Target sequence, a DUF1292 domain-containing protein from Chitinophaga: MQRKTIYINYNGENTQVDVEDTGTERSFLVYIAGDEGHLNISVKTDSEGNENWYEGEQATPRAKEIGELIELATM

Starting antibody Fv sequence: VH: EVQLVQSGAEVKEPGSSVKVSCKASGGSSSNLAISWVRQAPGQGLEWMGVILISKGITNYAQKFQGRVTITADESTTTVYMELSSLRSDDTALYYCARRAQVESDEEDAYFILDPWGQGTLVTVSS VL: AIRMTQSPSSLSASVGDRVTITCRASQSIGEFLNWYQQKPGKAPKVLIYGASSLQSGVPSRFSGSGSGTDFTLTISRLQPEDFATYYCQQVLTVWGSFGGGTKVEIK

In silico complex, binder last:
């Protein structure tokens, strides 16, 4: 296996998440049920030390929700 | 090593709520995830939910969604499980358990429930 | 939801017997399966994680095998202290569901 795979419960669906090891930022490929592609989800720490979740380059409510589920699955 | 100590047994009326505490002590774990599992008399284990203490992030089993609330007090490292609208089939031994990652160099993370609290008997009278 | 089916629900065996307990998942869970032992009046304790890896302090007479949907816990030479109920748990997902349990009674 070249990457770590975890599963979350998103919108009541068992959702696959592939953990990317980029070496600098934590990023995740999230495979939403019914979608052919994936979301790029990442977490970045701002200048005040707060972690923010992004889908692509935008901090969105969906990215935050998915990020919380990922944190549970990795703890 | 982490230890989990739960609050004492409770007897409740149908329709009421119960709040069980689980205090974590010992060890140096900063990212504690605490799961709740119940066991009705003579029955198997039933997963209820989990909380990540540091951020208050929760996930609940579908069966308990809407009746269970898990919260944490990070300053005391104490987790609370509240179950509302109690009925007689909620009579059970309620456990908290730490969801812990087994450390390895393998590609995938493995998680176990270790340690477990001593259990809290909740009896819902008729 | 991932349903876990254990069999048998109970069994009786003699000291020294080889005991085999099975667990089947309703969908593939890879190797993300744990085995727990619960003695009467006690909290469960983990025996095996990742389908086949023995937890520290667990006797080597316990072994686990399988991947995907079919898993086996084996006790090679049953001892008196092995009288207990055994549970599998899938840990593919955070809502790790349990099998129904297998009660092992010493004959």
């Amino acid at each position: 296996m070249q990457r770590k795979t975890i599963y979350i419960n998103y919108n009541g669906e068992n959702t696959q998440v592939d953990v990317e090891d980029t070496g600098t930022e934590r990023s995740f490929l999230v495979y939403i049920a019914g979608d052919e592609g994936h979301l790029n989800i990442s977490v970045k720490t701002d200048s005040e030390g707060n972690e923010n979740w992004y889908e692509g380059e935008q901090a969105t409510p969906r990215a935050k929700e998915i990020g919380e589920l990922i944190e549970l699955a990795t703890m | 090593e982490v230890q989990l100590v739960q609050s004492g047994a409770e007897v409740k009326e149908p329709g009421s709520s119960v709040k069980v505490s689980c205090k974590a002590s010992g060890g140096s774990s900063s990212n504690l995830a605490i799961s709740w599992v119940r066991q009705a008399p003579g029955q198997g284990l039933e997963w209820m939910g989990v909380i990540l203490i540091s951020k208050g992030i929760t996930n609940y089993a579908q069966k308990f969604q809407g009746r269970v609330t898990i919260t944490a007090d990070e300053s005391t490292t104490t987790v609370y499980m509240e179950l509302s609208s109690l009925r007689s089939d909620d009579t059970a031994l309620y456990y908290c358990a730490r969801r812990a990652q087994v450390e390895s160099d393998e590609e995938d993370a493995y998680f176990i429930l270790d340690p477990w609290g001593q259990g809290t008997l909740v009896t819902v009278s008729s | 939801a991932i349903r876990m089916t254990q069999s048998p629900s109970s069994l009786s065996a003699s000291v020294g017997d080889r005991v085999t307990i099975t667990c089947r998942a309703s969908q593939s869970i890879g190797e993300f399966l744990n085995w727990y032992q619960q003695k009467p009046g006690k909290a469960p304790k983990v025996l095996i994680y990742g389908a086949s890896s023995l937890q520290s302090g667990v006797p080597s007479r316990f072994s686990g095998s399988g991947s995907g949907t079919d898993f086996t816990l084996t006790i090679s030479r049953l001892q008196p202290e092995d009288f207990a109920t055994y549970y599998c748990q899938q840990v593919l997902t955070v809502w790790g569901s349990f099998g129904g349990g297998t009660k092992v009674e010493i004959k």

The heavy chain initially covered target Glu68, Glu71 and Leu72 on a helix, along with the terminal Met75. The light chain lay against a target strand at Tyr7, Ile8 and Asn9. Residues are numbered sequentially along each chain, not by an antibody scheme. All structures and effects on binding were computational predictions, not measurements.

## Round 1: heavy-chain S28T

Ser28, in CDR-H1, had no consistent target contact. S28T likely left predicted complex formation unaffected. Threonine also stayed clear of the target, and the starting design remained the current lead.

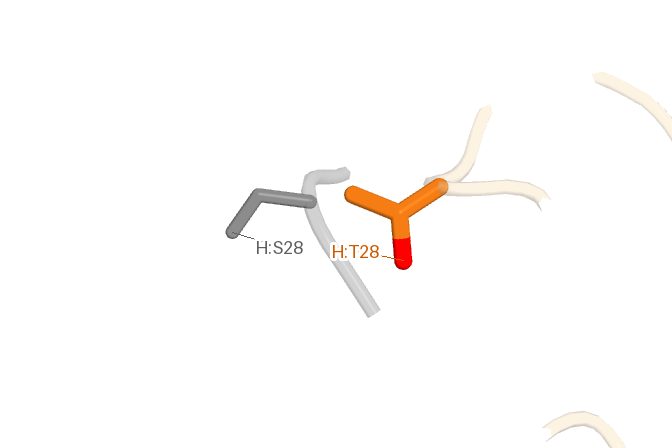
Heavy-chain S28T, with no target residue near enough to draw; close-ups show old side chains in gray, new ones in orange and target residues in blue. Dashes in these pictures mark polar contacts in a single prediction; only those that persist from model to model count as bonds in the text.

## Round 2: heavy-chain E107G, light-chain F32Y

Glu107 (CDR-H3) rested on target Met1, while Phe32 (CDR-L1) had no stable partner. The predicted call was no difference, and neither change was kept. Gly107 lost Met1, but Tyr32 reached target Arg3 and heavy-chain Phe111 gained target Ala73, possibly compensating.

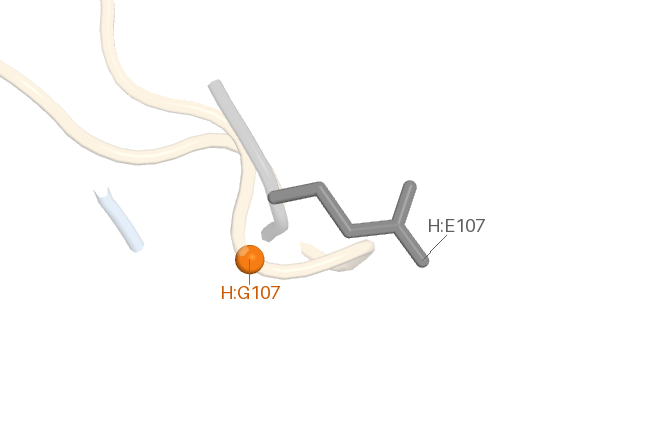
Heavy-chain E107G, with the old binder overlaid on the new pose and no target residue within drawing range.

## Round 3: heavy-chain L52T and D108S

Leu52 (CDR-H2) lay against target Met75, and Asp108 (CDR-H3) grazed target Met1 and Lys4. This binder was predicted to underperform the current lead by a wide margin and was dropped. It could not be placed reliably on the target. Lost hydrophobic cover for Met75 was a plausible cause, although neither change was tested alone.

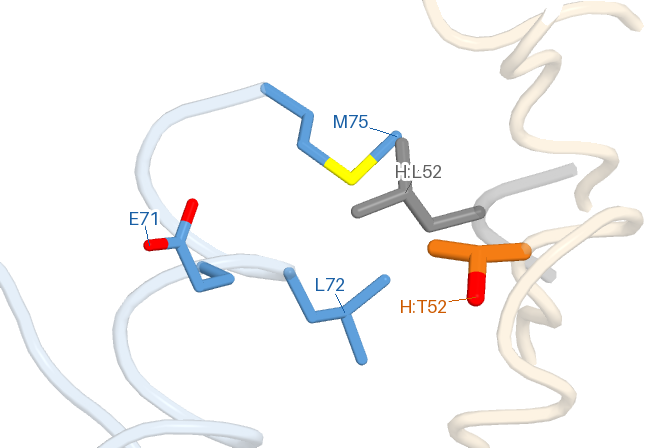
Heavy-chain L52T with target Glu71, Leu72 and Met75.

## Round 4: heavy-chain N31Q

Asn31 (CDR-H1) contacted target Met75. N31Q likely made no difference to modelled complex formation and was not retained. Glutamine only brushed Met75, suggesting that this contact contributed little.

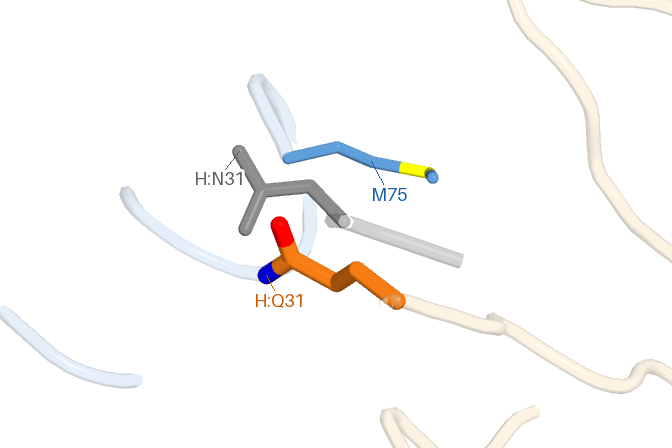
Heavy-chain N31Q with target Met75.

## Round 5: heavy-chain D108I and F111I

In CDR-H3, Asp108 skimmed target Met1 and Lys4, while Phe111 pressed against target Thr74 and Met75. The computed call was worse, and the current lead stood. No dependable pose emerged. Isoleucine may have covered the target's terminus less well than a broad aromatic ring, but D108I could also have contributed.

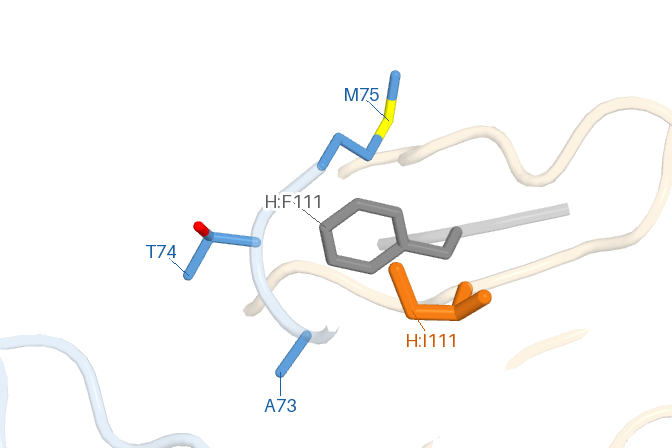
Heavy-chain F111I with target Ala73, Thr74 and Met75.

## Round 6: heavy-chain R99V

Arg99 (CDR-H3) hydrogen-bonded to the backbone of target Leu72 and Met75. The binder with R99V was predicted to outbind the current lead and replaced it.

Val99 packed against Met75, and light-chain Gln27 gained a hydrogen bond to target Asn14. Heavy-chain Asn31 and Phe111 lost target Met75 and Thr74, respectively. A small nonpolar residue probably suited this hydrophobic patch, where shielding arginine's charge from water may have cost more than its hydrogen bonds repaid.

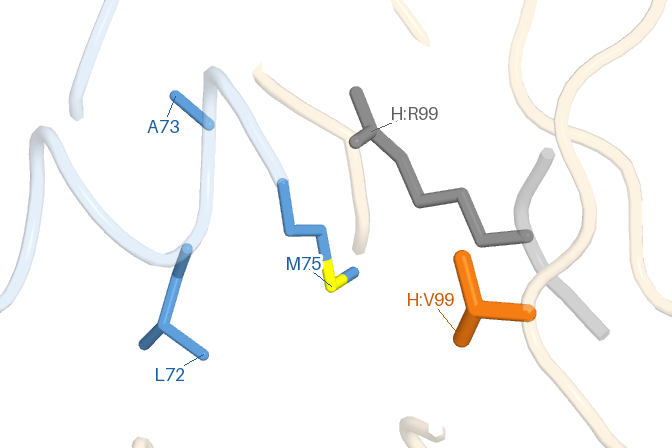
Heavy-chain R99V with target Leu72, Ala73 and Met75.

## Round 7: heavy-chain I57K

Ile57 (CDR-H2) sat against Glu68, Glu71 and Leu72 on the target helix. I57K was predicted to strongly disfavor complex formation and was discarded. The variant's placement was uncertain. Although nearby glutamates might attract lysine, the helix apparently needed isoleucine's branched, nonpolar surface against Leu72.

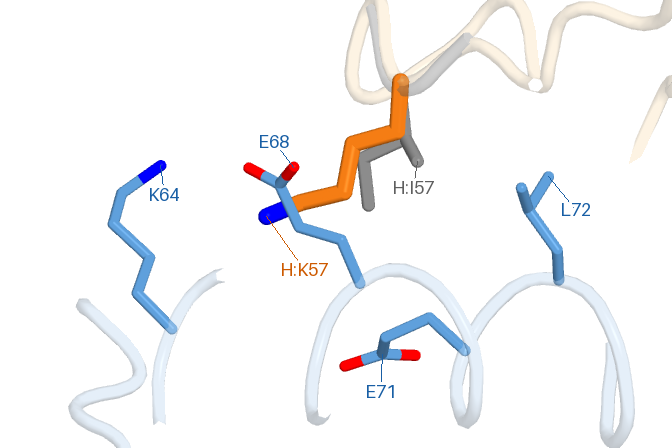
Heavy-chain I57K overlaid on the earlier design's pose, with target Lys64, Glu68, Glu71 and Leu72.

## Round 8: heavy-chain S29F and D108E

Neither Ser29 (CDR-H1) nor Asp108 held a consistent target contact in the current lead. The predicted call was better, and both changes were carried forward.

Neither new residue engaged the target steadily, so direct contacts did not explain the gain. Elsewhere, heavy-chain Leu52 and Asn59 gained target Glu71 and Leu72, respectively. Light-chain Ala1 formed a backbone-to-backbone hydrogen bond with target Gly12, while light-chain Phe32 lost a contact with target Arg3. The binder may have settled differently.

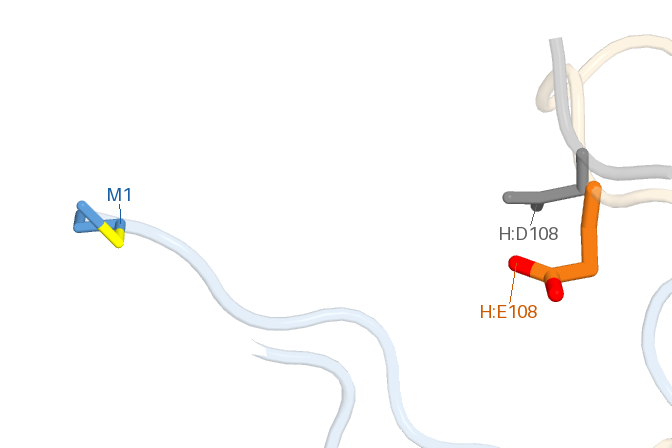
Heavy-chain D108E with target Met1.

## Round 9: light-chain W95D

Trp95 (CDR-L3) spanned the target's strand and helix, touching Ile8, Asn9, Leu69 and Leu72. The binder with W95D was expected to outbind the current lead and took its place. Asp95 kept only Asn9, but added a hydrogen bond to it. A short acceptor side chain seemed to suit this polar partner better than a bulky ring did.

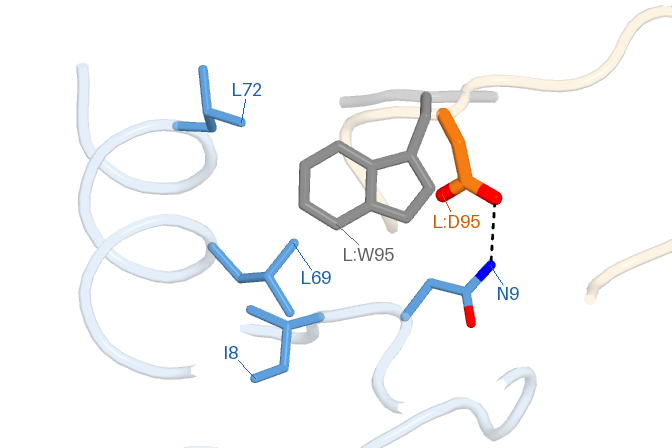
Light-chain W95D with target Ile8, Asn9, Leu69 and Leu72.

## Round 10: light-chain T93E

Thr93 (CDR-L3) lay on target Tyr7 and Ile8. T93E likely disfavored modelled complex formation and was rejected. Glu93 retained both contacts, reached target Asn9 and hydrogen-bonded to target Asn14, but light-chain Asp95 lost its packing against Asn9. The added carboxylate may have crowded or repelled Asp95.

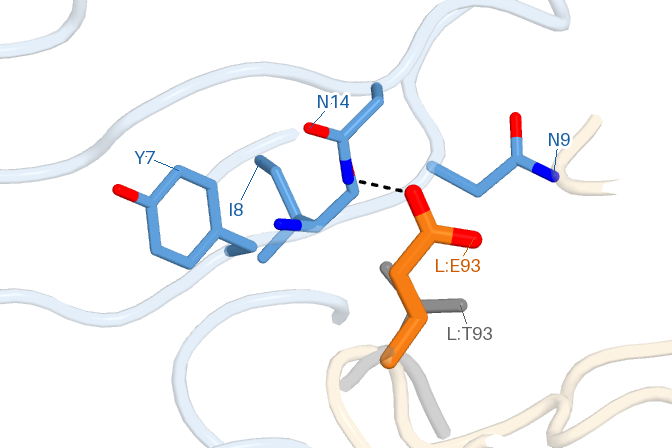
Light-chain T93E with target Tyr7, Ile8, Asn9 and Asn14.

## Round 11: light-chain D95F

Asp95 held target Asn9 through packing and a hydrogen bond. The computed call for D95F was worse, so aspartate stayed. Phe95 contacted target Leu72 instead, and this hydrophobic contact apparently could not replace the polar one.

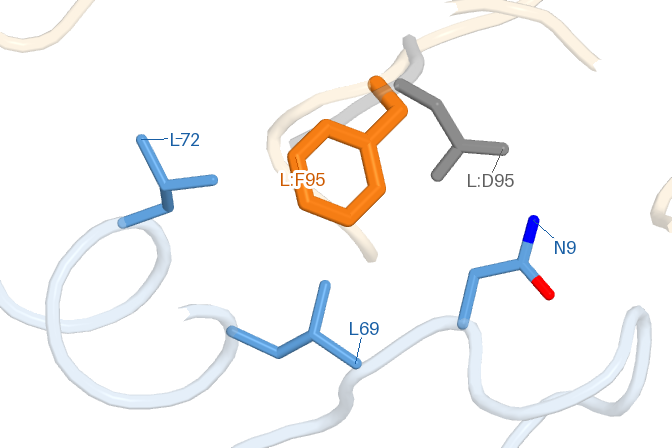
Light-chain D95F with target Asn9, Leu69 and Leu72.

## Round 12: heavy-chain E103I

Glu103 (CDR-H3) made marginal contact with target Met1. The binder with E103I roughly matched the current lead in predicted binding and was not adopted. Ile103 found no stable partner, suggesting a peripheral position.

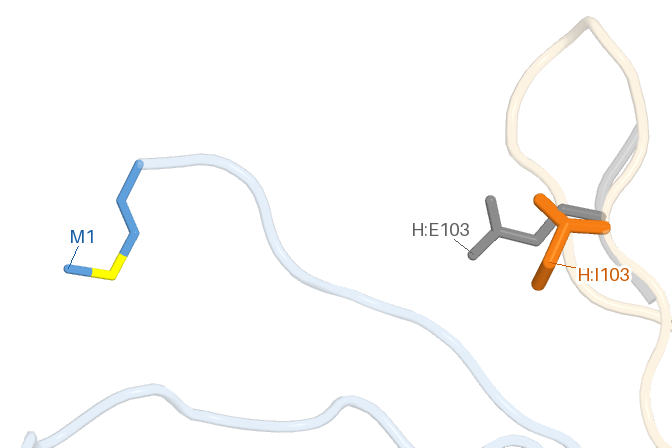
Heavy-chain E103I with target Met1.

## Round 13: light-chain L92Y and D95E

In CDR-L3, Leu92 rested on target Tyr7, and Asp95 hydrogen-bonded to target Asn9. Together, the changes were predicted to disfavor complex formation severely and were dropped.

Both new residues touched the same partners, but the Asn9 hydrogen bond disappeared. So did hydrogen bonds from heavy-chain Gln101 and light-chain Ala1 to the target backbone at Met75 and Gly12, and heavy-chain Val50's contact with target Leu72. Extra bulk at either position may have shifted the binder.

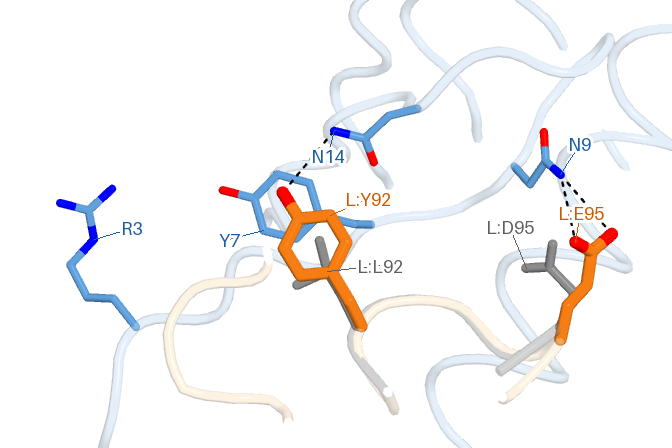
Light-chain L92Y and D95E with target Arg3, Tyr7, Asn9 and Asn14.

## Round 14: heavy-chain A109V

Ala109 (CDR-H3) lacked a regular target contact. The predicted call was no difference, and alanine stayed. Valine just reached target Arg3, probably too lightly to matter.

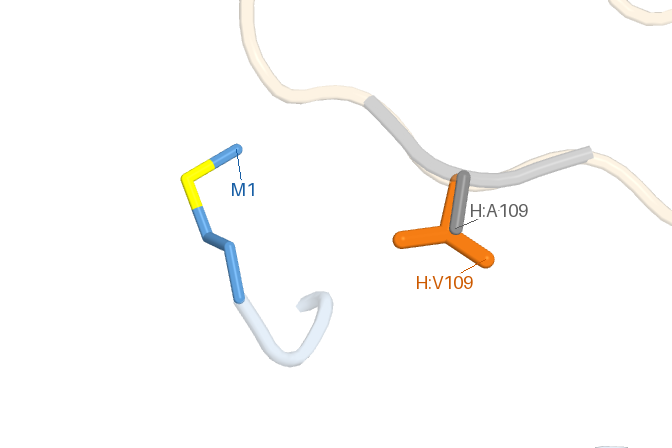
Heavy-chain A109V with target Met1.

## Round 15: heavy-chain E108D

Glu108 by now lay against target Arg3. The binder with aspartate restored was predicted to match the current lead, which kept glutamate. Asp108 had no lasting contact, suggesting that touching Arg3 was dispensable here and that the gain in round 8 owed more to S29F.

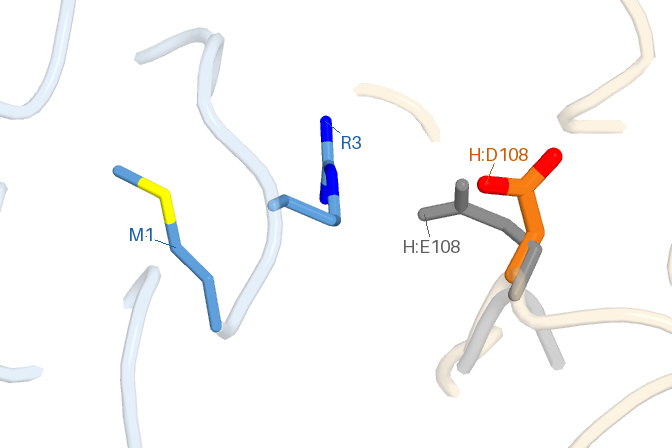
Heavy-chain E108D with target Met1 and Arg3.

## Round 16: light-chain D95P

Asp95 still hydrogen-bonded to target Asn9. D95P likely disfavored predicted complex formation and was not kept. Proline, whose side chain cannot hydrogen-bond, only grazed Asn9 and may also have constrained the loop.

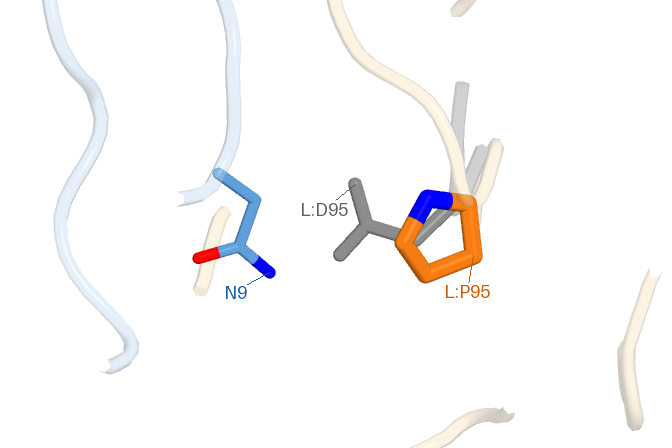
Light-chain D95P with target Asn9.

## Final design and target preferences

The best design was the one from round 9, combining heavy-chain S29F, R99V and D108E with light-chain W95D. It was predicted to bind far better than the start, with a confidently modelled interface.

Final sequence: VH: EVQLVQSGAEVKEPGSSVKVSCKASGGSFSNLAISWVRQAPGQGLEWMGVILISKGITNYAQKFQGRVTITADESTTTVYMELSSLRSDDTALYYCARVAQVESDEEEAYFILDPWGQGTLVTVSS VL: AIRMTQSPSSLSASVGDRVTITCRASQSIGEFLNWYQQKPGKAPKVLIYGASSLQSGVPSRFSGSGSGTDFTLTISRLQPEDFATYYCQQVLTVDGSFGGGTKVEIK

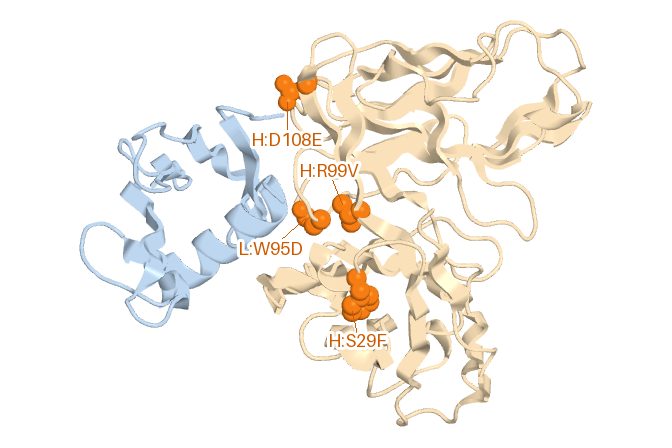
The final complex, with the target in pale blue, the binder in pale orange and side chains that differ from the start as orange spheres.

The predictions favored a nonpolar heavy-chain surface around target Leu72 and Met75, supplied by Val50, Leu52, Ile57, Val99 and Phe111. Single changes supported this at positions 57 and 99, where aliphatic residues fared better than long, positive ones. Beside this patch, heavy-chain Lys55 formed salt bridges with target Glu51 and Glu71, although it was never varied.

Along the target strand, the favored light chain had Leu92 on Tyr7, a compact Thr93 on Tyr7 and Ile8, and a short hydrogen-bond acceptor, Asp95, at Asn9. The changes tried at heavy-chain 28, 31, 103 and 109 mattered little, whereas heavy-chain Phe29 may have helped indirectly.

The predictions argued against positive charge in the hydrophobic patch, glutamate at light-chain 93, and aromatics or proline at light-chain 95. Paired changes also cautioned against smaller residues at heavy-chain 52 and 111, and against enlarging light-chain Leu92 and Asp95 together.